The target is a DUF192 domain-containing protein from Rheinheimera.

Target sequence: MLKDKALYRFSDELLLSHLWLPAGFWGRLRGLIGRPALQLSQGMLLANCHAVHMFFMRYRIDVVFIDKDFVITSTVSELAPFSWCSDAGASHTLELAAGAIAYMSLTVGQQLVVRDK

Starting minibinder sequence: GLAMFGMKVTPEERADIRRVARELLEALRQGKREEAARSFARLLGMDVDEFREETKAYLKEFLREAERNYLQ

All structures and binding changes described here are computational predictions, not experimental observations.

## Round 1: M7I+K8W+D16I+L44R

The starting design is the first baseline. Its loop residue M7 lies against target F25, R28, L29 and C49, and the K8 backbone hydrogen-bonds to target R28 and N48. Binder D16, in helix 1, hydrogen-bonds to target W26, while L44, in helix 2, contacts target W26, L29 and R30. In terms of predicted binding, M7I+K8W+D16I+L44R makes the binder far inferior to the baseline. No reliable pose emerges. Placing an arginine beside target R30 may be unfavorable, but the effects of the substitutions cannot be separated.

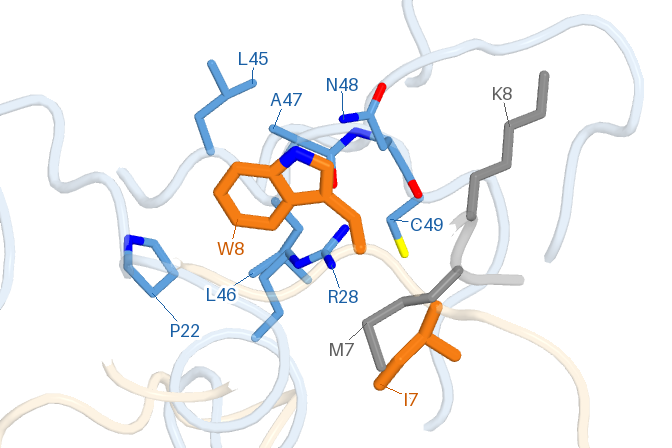
M7I and K8W overlaid on the baseline pose near target R28, N48 and C49, with old side chains gray, new ones orange and target residues blue. Only one of the repeated predictions is pictured each time, with dashes for its possible hydrogen bonds; the text follows the consensus of the predictions, so the two can differ.

## Round 2: L2F+F5L+E13R+E54A

Binder loop residues L2 and F5 graze target H53 and H50, respectively. Binder E13 (helix 1) forms a salt bridge with target R28 and contacts F25, and E54 (helix 3) pairs with target R58. The variant is dropped, as it is predicted to bind far worse. Its placement on the target is uncertain. Removing acidic partners from the target's arginines is a plausible cause, though untested in isolation.

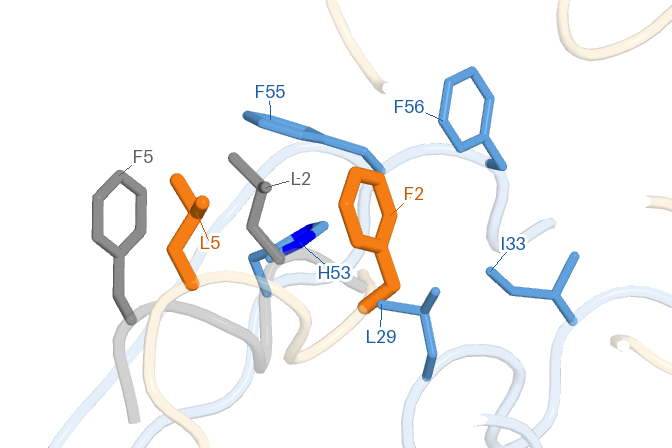
L2F and F5L overlaid on the baseline pose near target L29, H53 and F56.

## Round 3: M4L

Binder M4, in the N-terminal loop, rests against target F25. After M4L, the binder is expected to show roughly the same affinity as the baseline, which is retained. Leucine makes no persistent target contact, suggesting that the methionine's contact contributes little here.

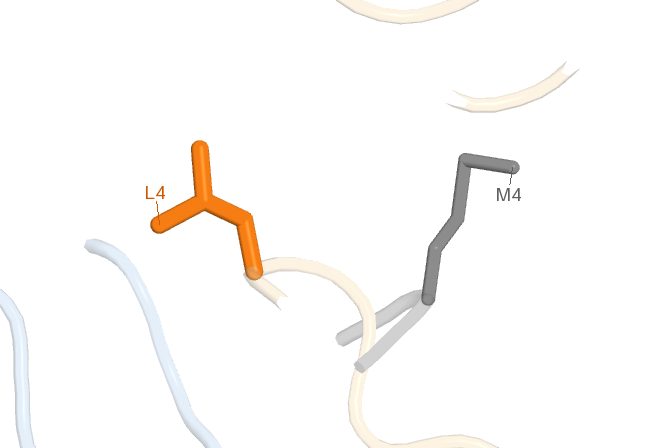
M4L with the old binder overlaid on the new pose, and no target residue near enough to draw.

## Round 4: V9M

Binder V9, in the loop before helix 1, also contacts target F25. With V9M, the modelled complex seems more loosely bound. Methionine still reaches F25, but hydrogen bonds are lost between the binder's K8 backbone and target R28, and between binder E13 and the target's F25 backbone. The longer side chain probably displaces its neighbors.

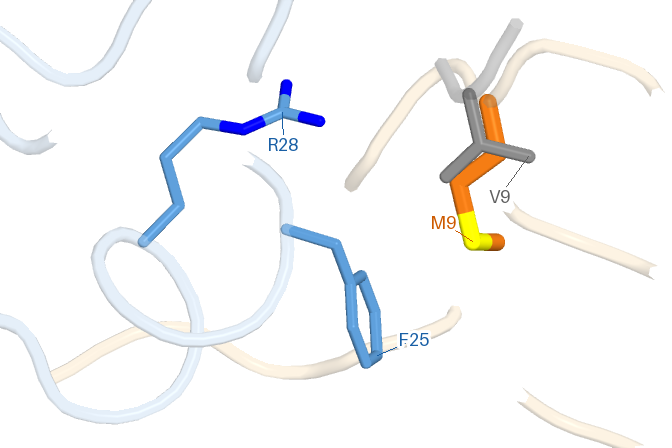
V9M beside target F25 and R28.

## Round 5: F40P

Binder F40, in helix 2, makes only glancing contact with target W26 and L29. F40P makes predicted binding much weaker. The complex has no dependable pose. Proline lacks the amide hydrogen that a helix needs, and losing the aromatic ring may also undermine the binder's own packing.

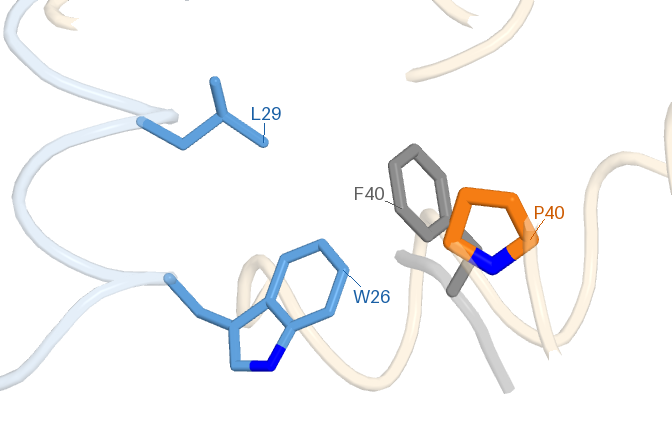
F40P near target W26 and L29.

## Round 6: F40R+E54D

Binder F40 again borders target W26 and L29, and E54 supplies the salt bridge to target R58. F40R+E54D presumably leaves the binder far inferior to the baseline in binding. No pose is well defined. Arginine brings charge into hydrophobic surroundings and aspartate shortens the reach toward R58, so either could be responsible.

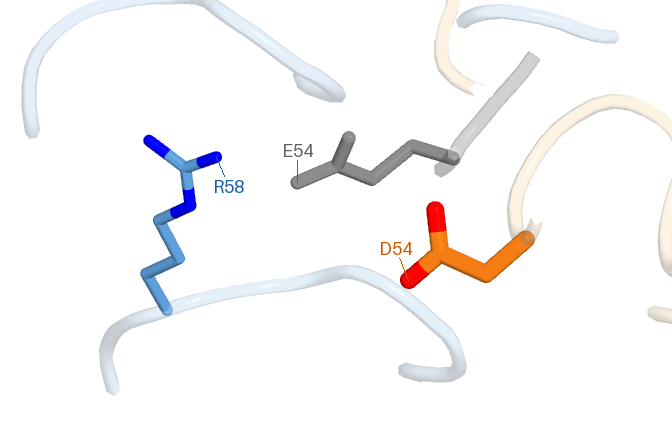
E54D overlaid on the baseline pose beside target R58.

## Round 7: V9L

This substitution returns to binder V9 and its contact with target F25. The V9L variant is predicted to bind worse and is discarded. Like methionine, leucine keeps the F25 contact while the hydrogen bond from the binder's K8 backbone to target R28 disappears. The shared loss suggests that compact, β-branched valine holds this loop better than longer side chains do.

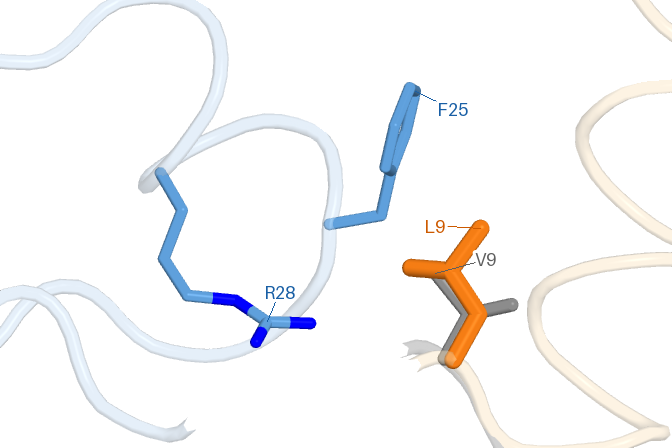
V9L beside target F25 and R28.

## Round 8: A3Y+M7I+L44T+Y58F

Binder A3 skims target H53, M7 sits among target F25, R28, L29 and C49, and L44 covers target W26, L29 and R30. Binder Y58, in helix 3, contacts target L29, I33 and F56 and hydrogen-bonds to the L29 backbone. After A3Y+M7I+L44T+Y58F, the binder shows a predicted gain in affinity and becomes the baseline.

Binder Y3 now lies against target H50, I7 keeps the methionine's partners, and T44 makes only light contact. Binder F58 retains target L29 and F56 without the hydrogen bond. Binder F5 and K8 also gain packing against target L29 and N48, respectively. A better-seated N-terminal loop may explain the gain, although no single substitution can be credited.

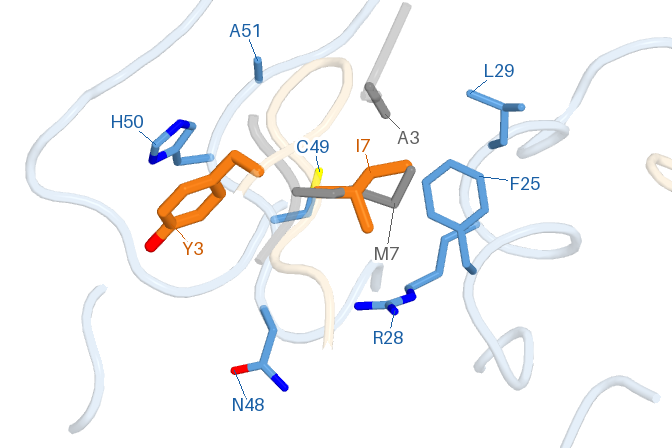
M7I and A3Y near target F25, R28, L29, C49 and H50.

## Round 9: G6M+D16N+E50W+F62L

Binder G6 shares a backbone hydrogen bond with target H50, and loop residue E50 forms a salt bridge with target R58. Binder D16 hydrogen-bonds to target W26, which F62 contacts from helix 3. With G6M+D16N+E50W+F62L, the complex is predicted to be much more loosely bound. It cannot be positioned with confidence. The loop may need glycine's conformational freedom, though the lost salt bridge is another candidate.

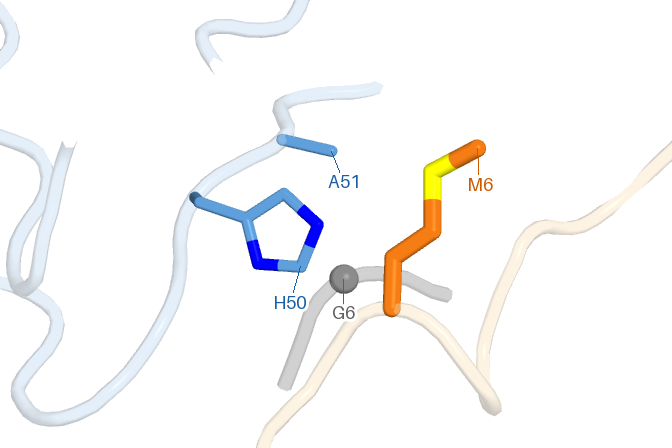
G6M near target H50 and A51.

## Round 10: L43V

Binder L43, in helix 2, leans on target W26. L43V makes essentially no difference to predicted binding, and the baseline stands. Valine maintains the contact, so a smaller aliphatic side chain apparently suffices here.

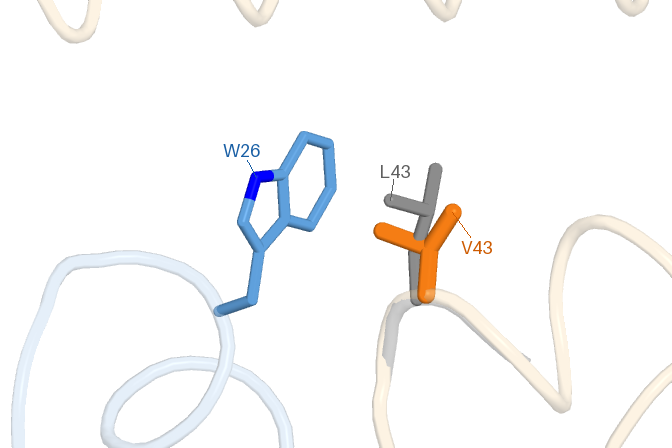
L43V beside target W26.

## Round 11: I7M+V9L+T44L+F51R

Binder I7 and V9 both contact target F25, with I7 extending to R28, L29 and C49. Binder T44 brushes target W26, L29 and R30, and loop residue F51 meets target G34 and R58. In predicted binding, I7M+V9L+T44L+F51R makes the binder inferior to the baseline.

Binder M7 and L9 keep their positions' partners, and L44 packs against target L29 and R30. Binder R51 hydrogen-bonds to the target's F56 backbone but puts positive charge near target R58. Repulsion may contribute, as may V9L, which was unfavorable alone.

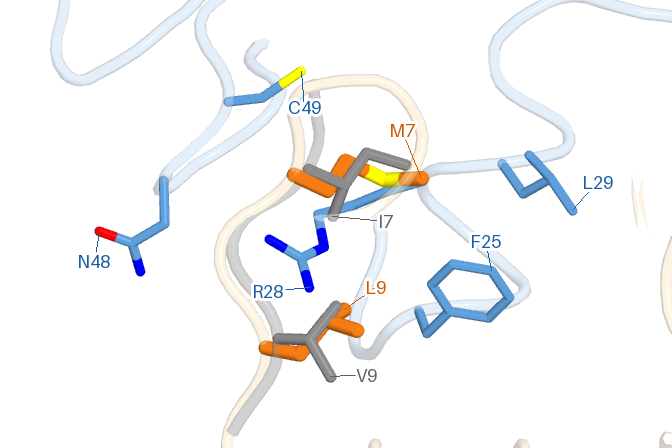
I7M and V9L near target F25, R28, L29 and C49.

## Round 12: F5I+I7Y+G45Y+F58Y

Binder F5 contacts target L29 and H53, I7 occupies its site between target F25 and C49, and the backbone of loop residue G45 hydrogen-bonds to target R30. Binder F58 contacts target L29 and F56. The variant is set aside, with far worse predicted binding.

The pose shifts. Binder Y7 and Y58 form hydrogen bonds to the target backbone, and Y45 reaches target G27. However, Y7 loses packing with target L29 and C49, I5 makes only marginal contacts, and Y3 leaves target H50. Tyrosine may be too bulky at position 7, and the added hydrogen bonds do not appear to compensate.

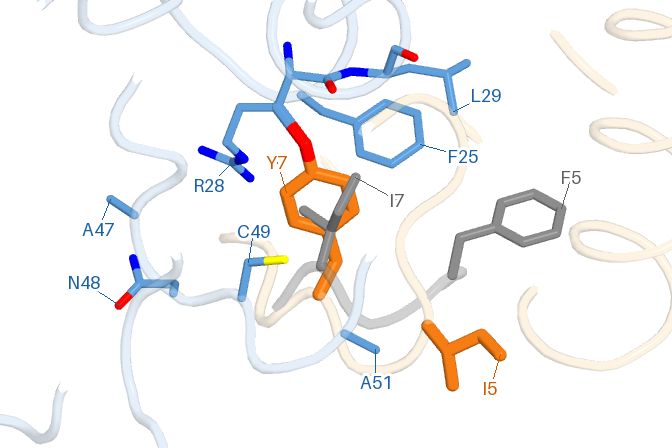
I7Y and F5I near target F25, R28, L29 and A51.

## Round 13: M4R

Binder M4 still lies against target F25. After M4R, the binder is expected to lose affinity relative to the baseline. Arginine only grazes target F55, while binder Y3 loses target H50 and I7 loses target C49. Since leucine was tolerated earlier without a lasting contact, the cost probably comes from the charged residue unsettling the loop.

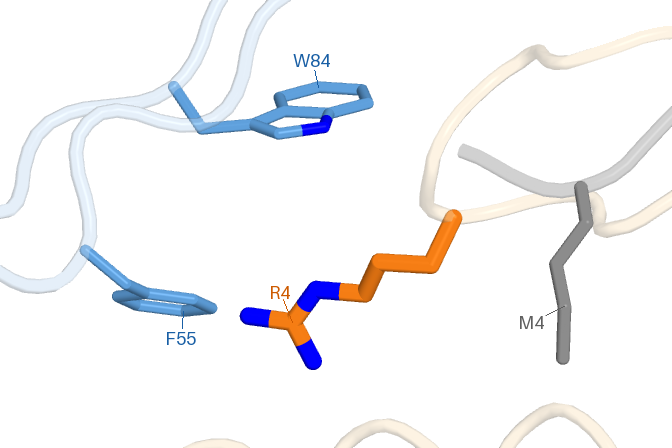
M4R near target F55 and W84, with the old binder overlaid on the new pose.

## Round 14: F5H+G6A+I7A+M46E

Binder F5, G6 and I7 together engage target F25, R28, L29, C49, H50 and H53, while loop residue M46 contacts target I33. With F5H+G6A+I7A+M46E, the computed complex seems far more loosely bound.

Binder H5 has no stable partner, A7 only skims target H50, and E46 lies against target R30. The pose shifts, with new backbone hydrogen bonds at the binder's N-terminus but none remaining between binder K8 and target N48. Stripping hydrophobic side chains from the loop likely removes its anchorage.

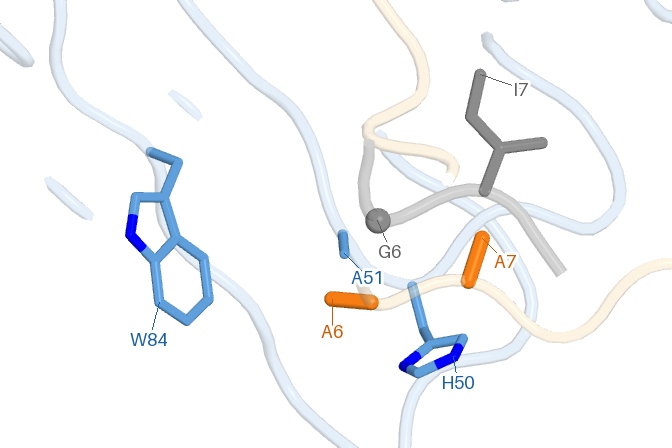
I7A and G6A near target H50, A51 and W84, with the old binder overlaid on the new pose.

## Round 15: F62I

Binder F62, in helix 3, contacts target W26. F62I makes predicted binding stronger and is carried forward. Isoleucine contacts target L29 instead, binder I17 and F40 gain packing against target W26, and binder F5 reaches target F25. Meanwhile, binder E13 loses its salt bridge to target R28 and its packing with F25, and D16 loses its hydrogen bond to W26.

The smaller side chain may let the target's helix settle more closely into the binder, with hydrophobic fit outweighing the polar losses. Leucine here appeared only among other substitutions in round 9, so size alone is not established as the cause.

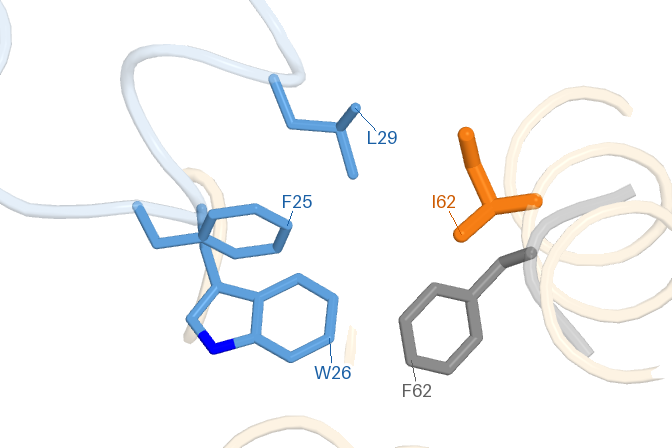
F62I near target F25, W26 and L29.

## Round 16: T44F+E54D

In the new baseline, binder T44 contacts target W26 and R30, and E54 both lies against target R58 and forms a salt bridge with it. T44F+E54D presumably makes the binder far inferior in binding.

Binder F44 contacts target W26, L29 and R30, but D54 has no lasting partner. Binder F51 also loses target G34, and F58 loses target R30. Aspartate may be too short for the salt bridge, or the new ring may push neighboring residues away.

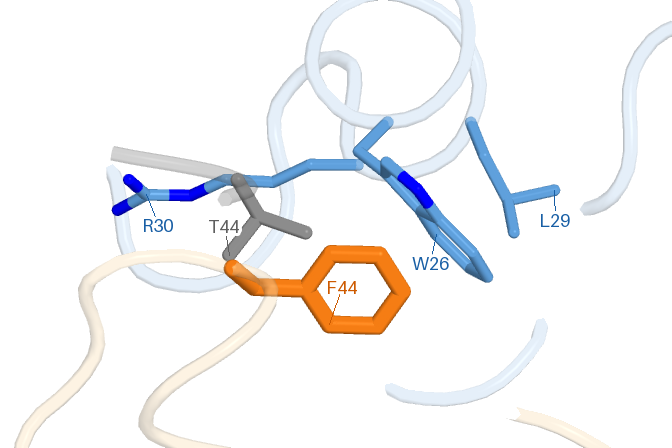
T44F beside target W26, L29 and R30.

## Round 17: K32R+A57G

Binder loop residue K32 has no regular target contact, and A57, in helix 3, touches target F56. The K32R+A57G variant is predicted to bind better and is kept. Binder R32 remains away from the target, and G57 makes only faint contact with F56. The contacts do not explain the gain, and neither substitution is tested alone.

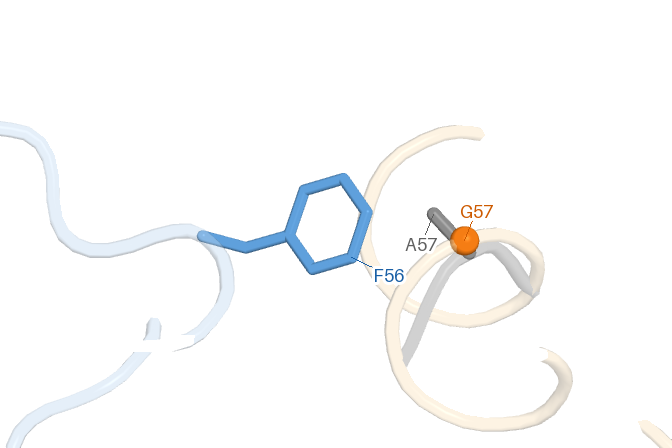
A57G beside target F56.

## The resulting design

The best design overall carries A3Y+M7I+K32R+L44T+A57G+Y58F+F62I. It is predicted to bind far better than the starting design, with a confidently modelled interface.

Final sequence: GLYMFGIKVTPEERADIRRVARELLEALRQGRREEAARSFARLTGMDVDEFREETKGFLKEILREAERNYLQ

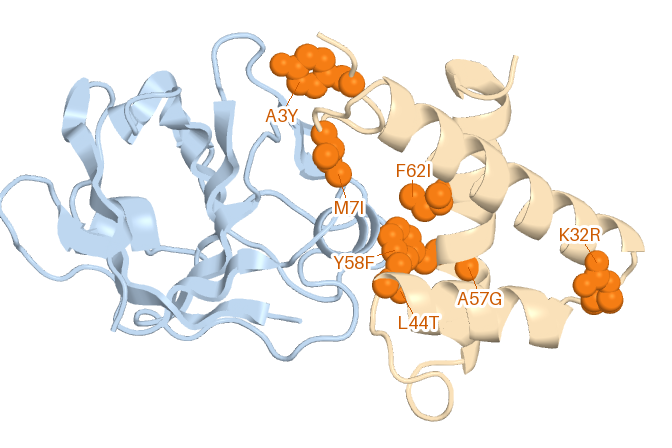
The final complex, with the target pale blue, the binder pale orange and side chains that differ from the start as orange spheres.

## What the predictions favor

The predictions favor a close hydrophobic fit around the target's helical F25, W26 and L29. Binder M4, F5, I7, V9 and I17 surround F25, while I17, V20, F40, L43 and T44 enclose W26. Binder F5, I7, F58 and I62 meet L29. Isoleucine is preferred to phenylalanine at binder position 62, and valine to longer side chains at 9. Position 7 suits a medium-sized hydrophobic residue, and positions 4 and 43 tolerate conservative aliphatic replacements.

Around this core, binder G6 and K8 make backbone hydrogen bonds to target H50 and N48, and Y3 adds aromatic contact with H50. The backbones of binder T44 and G45 hold target R30, while M46 and F58 cover target I33. Binder E54 pairs with target R58, and every variant replacing it fares poorly, although always alongside other substitutions.

Single substitutions argue against proline at binder position 40, arginine at 4 and longer side chains at 9. Combined substitutions suggest, less firmly, avoiding positive charge near the target's arginines, replacement of G6, and very large or very small residues at 7. Extra hydrogen bonds appear to be a poor exchange for well-fitted hydrophobic packing.